Researcher: The target is 2-amino-4-hydroxy-6-hydroxymethyldihydropteridine diphosphokinase from Eubacteriales.

Target sequence: MKAEEAYIALGSNIGNRFENIQNAIKAISMIENTTVIKLSKIYETDPVGYVEQDKFLNMVVKIKTGLDPWALLERLQNIEIMLKRERTIRWGPRTIDLDILTYDDLVLNHPKLTIPHPEMLKRAFVLIPLRDIDPNIKFNGIGIDDYIKNCSDRHTVVLYKAFI

Starting minibinder: MNKEEPKLLIFLDEDGEPIAYRRLDPEIKTKEQILKKYEGAIKLFEERGFTFEFSEEAEELLKKLLK

Predicted complex (target, then binder):
């Protein structure tokens, strides 16, 4: 069976954010028929010009998977639930957000799942880490650097860690 | 569909409405190569009750190569 390549966005803004991201990457790597191929750097979003609230750590991973998009979504949603529940049982809340950004070159418009992710092209906190992994990626014939220039949040995205 | 665009593999729901597509690899020249390249994706979508079609340009490519 041929594996599909997908980009997954990770975000955490509660508790030990770095540990949450590490646990999420490990959990993603344990999904059946799925391999983590590349990791972006980790960025912190500092919303200058917004009321400062919880700061996110954000990153993107590239995977190969034998799962279809709905099965992949289900596995990612289970990871989100598992990591939140585990933290709730102990102490201190954890939050991890996992989003499918792309699934190879598939365009999917389904009530439960839209691919490419409908908001990704407006979010520097997604595009900047994605650029680490795929600097030549294009959407609608336009390169990722041009999308980043037009993101209203581009100046709030700062490097947190160069590697995981 | 823009007629100047690459050929497409289109997935349809139970009502015949397109729900997904992907561009066919321009290096693929035969129907067998198309089905082999995308066999995994086609099988997974069919298990979900979807069907697939090739675009008019992909069908023309297949007709040309199958003669």
């Amino acid at each position: 069976m041929k594996a599909e390549e997908a980009y997954i966005a990770l975000g955490s803004n509660i508790g030990n954010r770095f540990e949450n991201i590490q646990n999420a990457i490990k959990a993603i790597s344990m999904i059946e028929n799925t391999t983590v191929i590349k990791l972006s750097k980790i960025y912190e979003t500092d919303p200058v010009g917004y009321v400062e609230q919880d700061k996110f750590l954000n990153m993107v991973v590239k995977i190969k998977t034998g799962l279809d998009p709905w099965a992949l979504l289900e596995r990612l949603q289970n990871i989100e639930i598992m990591l939140k529940r585990e933290r709730t049982i102990r102490w201190g809340p954890r939050t991890i957000d996992l989003d499918i950004l792309t699934y190879d070159d598939l365009v999917l418009n389904h009530p439960k799942l839209t691919i490419p992710h409908p908001e990704m092209l407006k979010r520097a906190f997604v595009l900047i880490p994605l650029r680490d992994i795929d600097p030549n990626i294009k959407f609608n014939g336009i390169g990722i650097d041009d999308y980043i220039k037009n993101c209203s949040d581009r100046h709030t995205v700062v490097l947190y860690k160069a590697f995981i | 569909m823009n007629k100047e665009e690459p050929k497409l593999l289109i997935f349809l729901d139970e009502d015949g409405e397109p729900i997904a597509y992907r561009r066919l690899d321009p290096e693929i020249k035969t129907k067998e190569q198309i089905l082999k390249k995308y066999e995994g994706a086609i099988k997974l979508f069919e298990e979900r009750g979807f069907t697939f079609e090739f675009s008019e340009e992909a069908e023309e490519l297949l007709k040309k190569l199958l003669k």

Modeller: None of these binders has been made or tested, so structures and binding effects alike are predictions.

Researcher: In the binder, Y21 pairs its backbone with target V107 and rests against it, while R48 forms a salt bridge with target D68 and touches W70. What does Y21L+R48N do?

Modeller: It is expected to reduce affinity sharply, and no reliable complex emerges. Asparagine is short and neutral, so losing the salt bridge is a plausible cause, though Y21L may contribute.

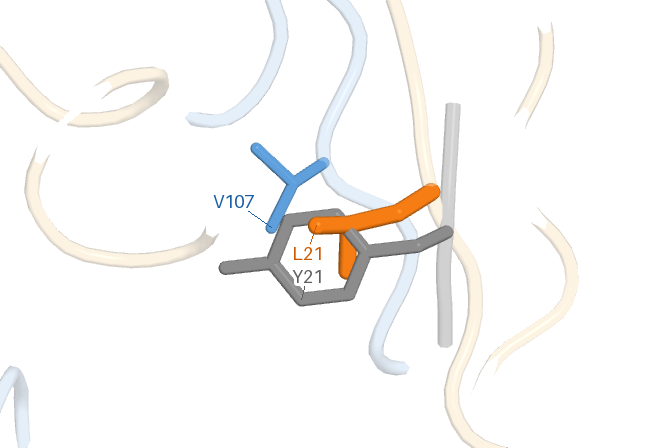
Y21L beside target V107, with the old side chain gray, the new one orange and the target blue. Dashes in these pictures mark polar contacts in a single prediction; the text follows the consensus of the predictions, so the two can differ.

Researcher: And K37M+F45Y? In the binder's first helix, K37 grazes target K2, and F45 lies against target W70 and L106.

Modeller: A large predicted loss, with the binder's placement uncertain. The added hydroxyl may suit that hydrophobic patch poorly, but its effect cannot be separated from K37M.

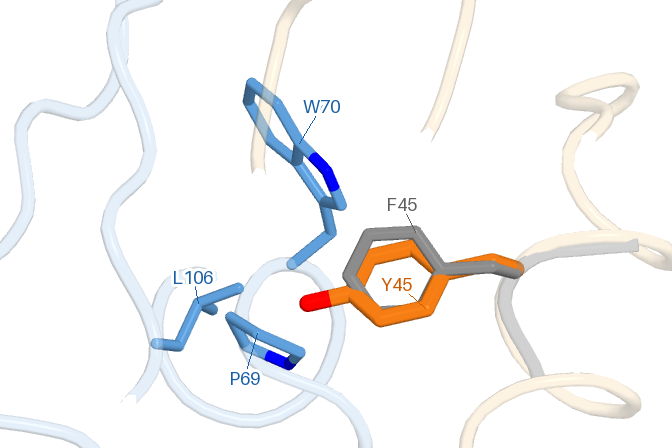
F45Y with target P69, W70 and L106.

Researcher: On the binder's second strand, R22 forms a salt bridge with target E4 and touches L106. Its helical G40 brushes target M1. What about R22Y+G40N?

Modeller: This is predicted to boost binding and becomes the incumbent, the design that substitutions now build on. Y22 lies along target D104, D105 and L106 and hydrogen-bonds to D104. N40 hydrogen-bonds to target E4, and binder R48 now also leans on target D68. The amide may take over E4 while the ring covers more surface.

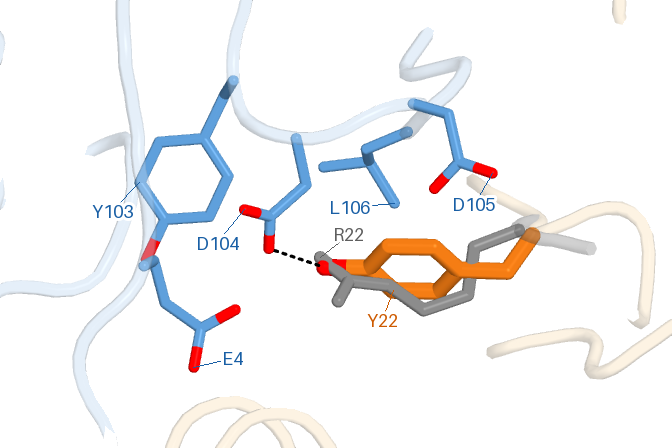
R22Y with target E4, D104, D105 and L106.

Researcher: What of E39Y+N40D? The binder's helical E39 has no stable contact, and N40 has that bond to target E4.

Modeller: It is expected to reduce affinity greatly. No dependable binding mode remains, possibly because aspartate puts a negative charge beside the acidic E4. E39Y could also matter.

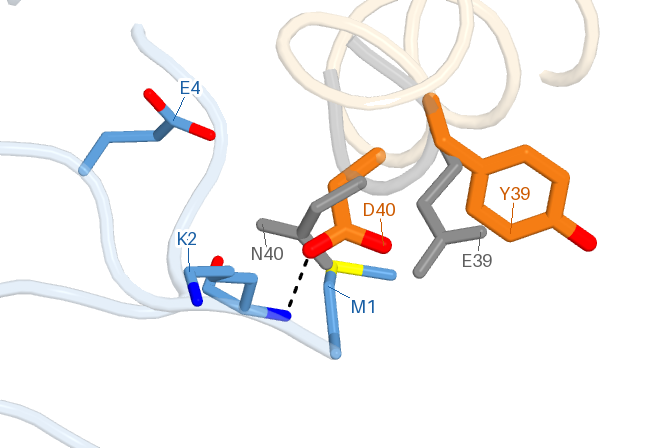
E39Y+N40D near target M1, K2 and E4.

Researcher: Binder L44 touches target D68, and F45 now meets target P69, W70 and L106. In the second helix, L65 makes a backbone hydrogen bond to target N109. How does L44Y+F45M+L65I fare?

Modeller: A predicted gain, and all three are carried forward. Y44 spans target D68, P69 and W70, while M45 retains W70 and L106. I65 has no lasting contact, Y22 lets go of target D104, and R48 keeps its salt bridge but no longer leans on D68. Broader coverage by the ring, with flexible methionine adjusting alongside, may outweigh those losses.

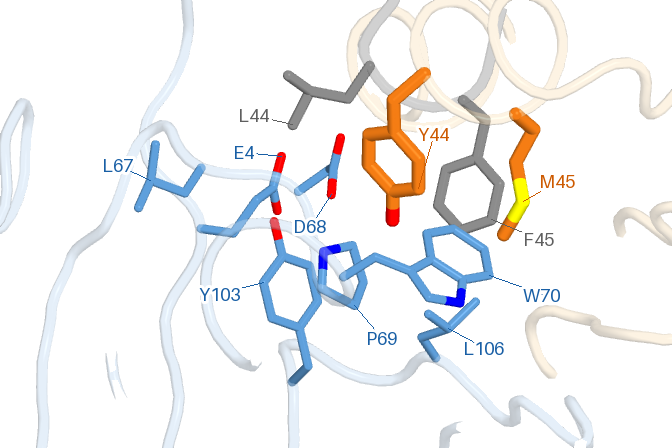
L44Y+F45M with target D68, P69, W70 and L106.

Researcher: Consider A20L+E39Y+N40S. On the binder's pairing strand, A20 sits against target L108. E39 has no steady partner, and N40 now touches target K2 and hydrogen-bonds to its backbone.

Modeller: That is predicted to diminish binding severely, leaving no trustworthy complex. Leucine may crowd the paired strands, and serine may be too short to replace asparagine.

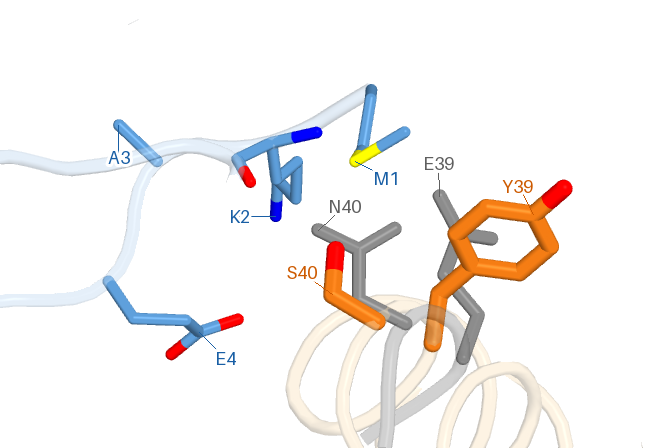
E39Y+N40S, overlaid on the earlier design's pose, near target K2 and E4.

Researcher: Binder E5, in a loop, skims target V107, and helical Y38 hydrogen-bonds to target D105. What comes of E5I+Y38F?

Modeller: A predicted loss. Neither new residue holds a contact. Phenylalanine lacks the hydroxyl needed for that bond, a likely reason, although E5I comes with it.

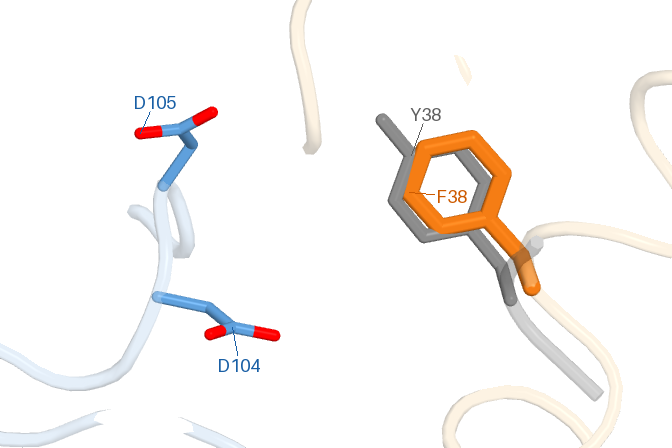
Y38F beside target D104 and D105.

Researcher: And Y44I+R48K? Binder Y44 covers target D68, P69 and W70, while R48 pairs with D68 and touches W70.

Modeller: The predicted loss is large. I44 reaches only D68, and K48 touches W70 without forming the salt bridge. This suggests that ring coverage, arginine's reach and geometry, or both, matter here.

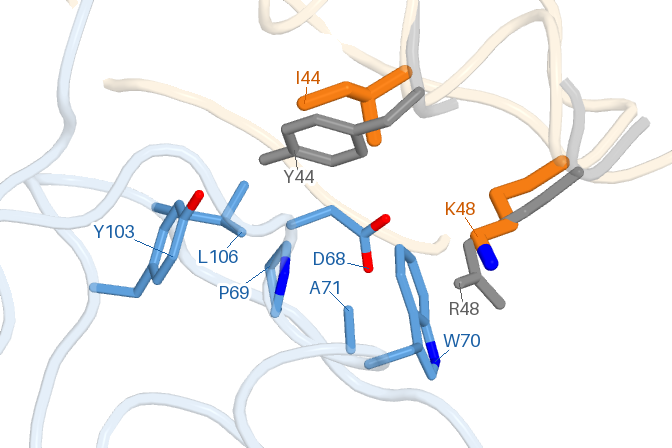
Y44I+R48K with target D68, P69 and W70.

Researcher: Binder F50 rests on target W70 from a loop, while E39 remains unengaged. What does E39D+F50H give?

Modeller: It is expected to reduce affinity steeply, and the new contacts cannot be assigned reliably. Smaller, more polar histidine is probably a poorer partner for tryptophan.

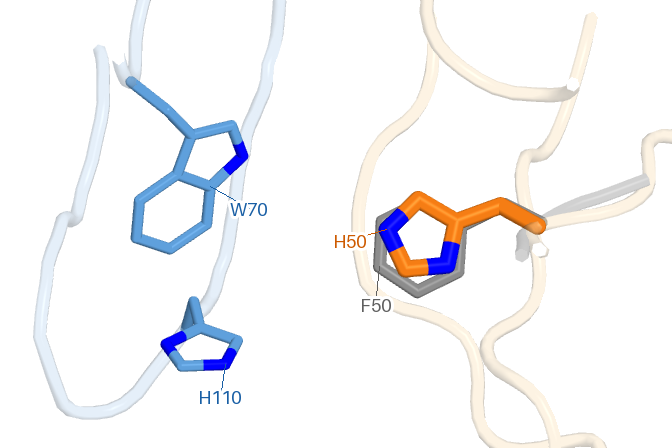
F50H with target W70 and H110.

Researcher: What about E5Y+A20V, where binder E5 grazes target V107 and A20 meets target L108?

Modeller: A large predicted loss, without a credible bound arrangement. Branched valine may be too bulky where alanine's methyl fits, though E5Y may share responsibility.

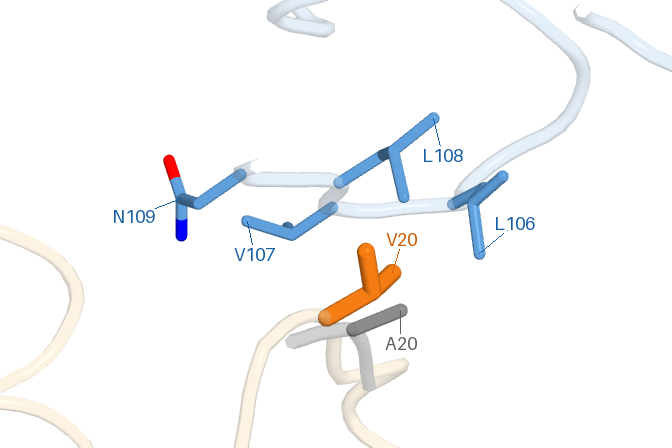
A20V, overlaid on the earlier design's pose, beside target L106 through N109.

Researcher: Binder E47 and L66, in the first and second helices, have no persistent target contacts. How does E47K+L66E do?

Modeller: It is expected to enhance affinity and becomes the incumbent. Neither new residue engages the target steadily, so the contacts do not explain the gain.

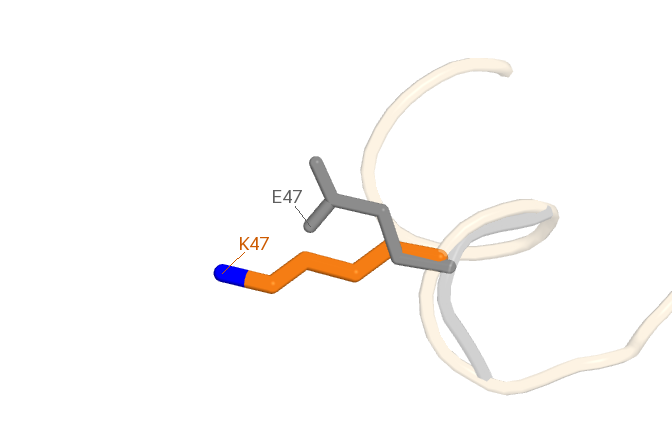
E47K, with no target residue near enough to draw.

Researcher: Binder Y22 lies on target D105 and L106, and N40 hydrogen-bonds to target E4 and the K2 backbone. What happens with Y22N+N40Q?

Modeller: The pair is predicted to diminish binding. N22 hydrogen-bonds to target D105, and binder Y38 settles against D105 too, but position 22 loses its packing and Q40 only brushes K2 and E4. The longer amide may be misaligned for hydrogen bonding.

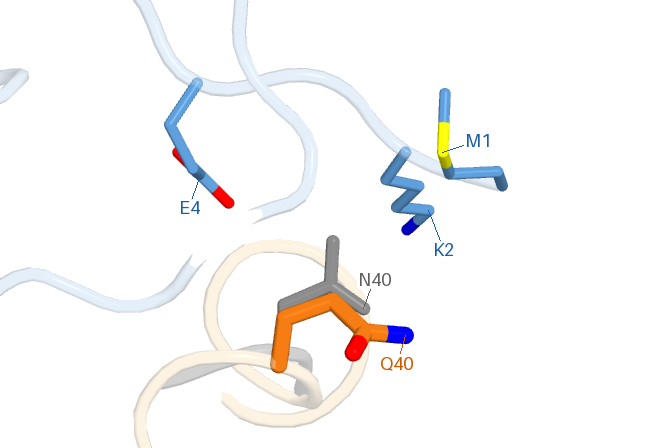
N40Q near target M1, K2 and E4.

Researcher: And I10V+L12Y? Both sit on the binder's first strand, without steady target contacts.

Modeller: Predicted affinity is essentially unchanged, so the incumbent stays. Neither new residue engages the target. Elsewhere, binder I65 gains a backbone hydrogen bond to target N109 and binder R23 loses its bond to the target's D105 backbone, changes that may offset each other.

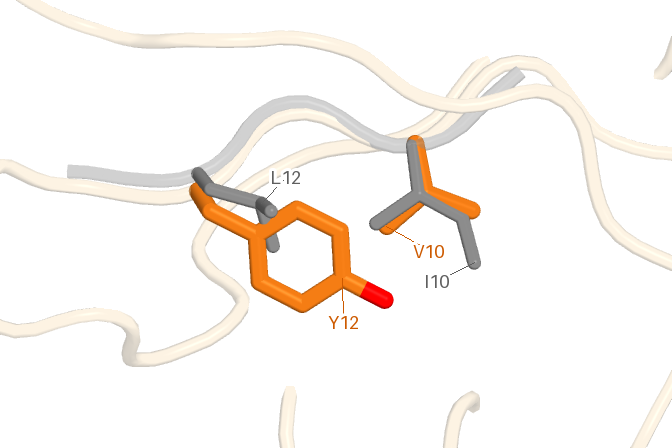
I10V+L12Y, with no target residue close enough to show.

Researcher: What does A20I+R48I do? Binder A20 touches target L108, and R48 engages target D68 and W70.

Modeller: It is predicted to diminish binding greatly, with no convincing complex. Isoleucine cannot form a salt bridge at 48 and may be too large at 20.

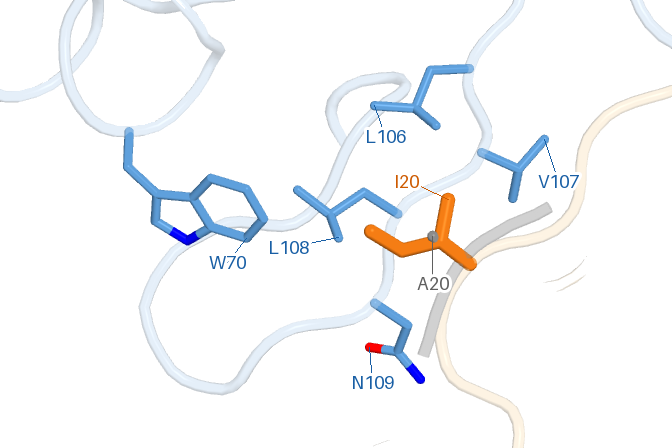
A20I, overlaid on the earlier design's pose, near target W70 and L108.

Researcher: How about A20D+F50H, changing the binder residues against target L108 and W70, respectively?

Modeller: A large predicted loss, and the binding geometry is uncertain. Both substitutions put polar groups against hydrophobic side chains, and burying aspartate's charge is probably costly.

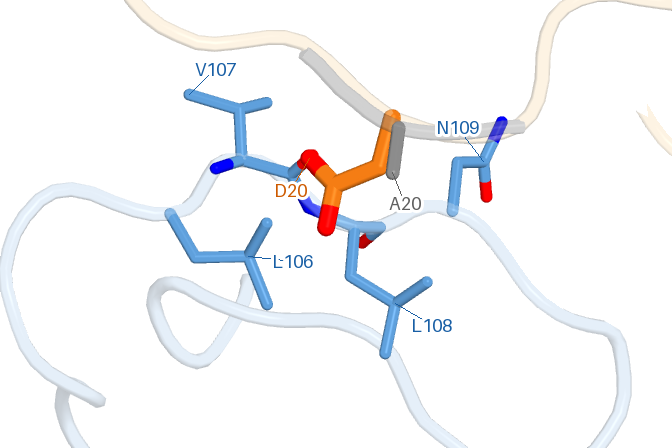
A20D, overlaid on the earlier design's pose, beside target L106 through N109.

Researcher: And A20Y+R48M, with binder A20 starting against target L108 and R48 against target D68 and W70?

Modeller: This variant is expected to reduce affinity sharply and cannot be placed reliably. Tyrosine may push the strands apart, and methionine offers D68 no countercharge.

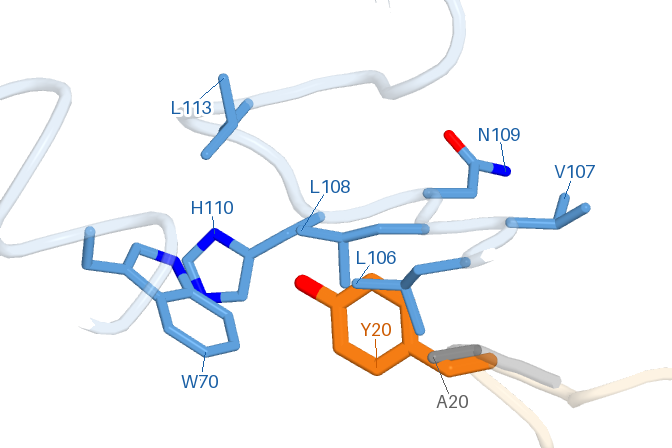
A20Y, overlaid on the earlier design's pose, near target W70, L108 and H110.

Researcher: Which design is best overall?

Modeller: The incumbent carrying R22Y+G40N+L44Y+F45M+E47K+L65I+L66E. It shows a large predicted gain over the start and a confidently modelled interface.

Final sequence: MNKEEPKLLIFLDEDGEPIAYYRLDPEIKTKEQILKKYENAIKYMEKRGFTFEFSEEAEELLKKIEK

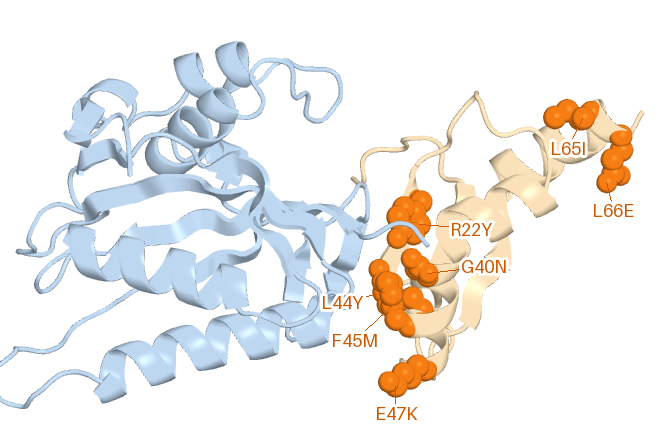
The final complex, with the target pale blue, the binder pale orange and side chains that differ from the start as orange spheres.

Researcher: What does this target want from a binder?

Modeller: The predictions favor a strand whose I19 and Y21 backbones pair with target N109 and V107, with a small alanine at 20 against target L108. Around target W70 they favor aromatic Y44 and F50, hydrophobic M45, and R48, which also forms the salt bridge to target D68. Binder Y22 covers target D105 and L106, R23 bonds to the D105 backbone, and the short, neutral amide of N40 serves target K2 and E4.

Because substitutions always come in groups here, each preference is an inference. With that caution, the predictions favor avoiding bulk or charge at binder position 20, an acid or a different side-chain length at 40, added polarity at 45 or 50, loss of the ring at 22 or 44, removal of the Y38 hydroxyl, and replacement of R48, even by lysine.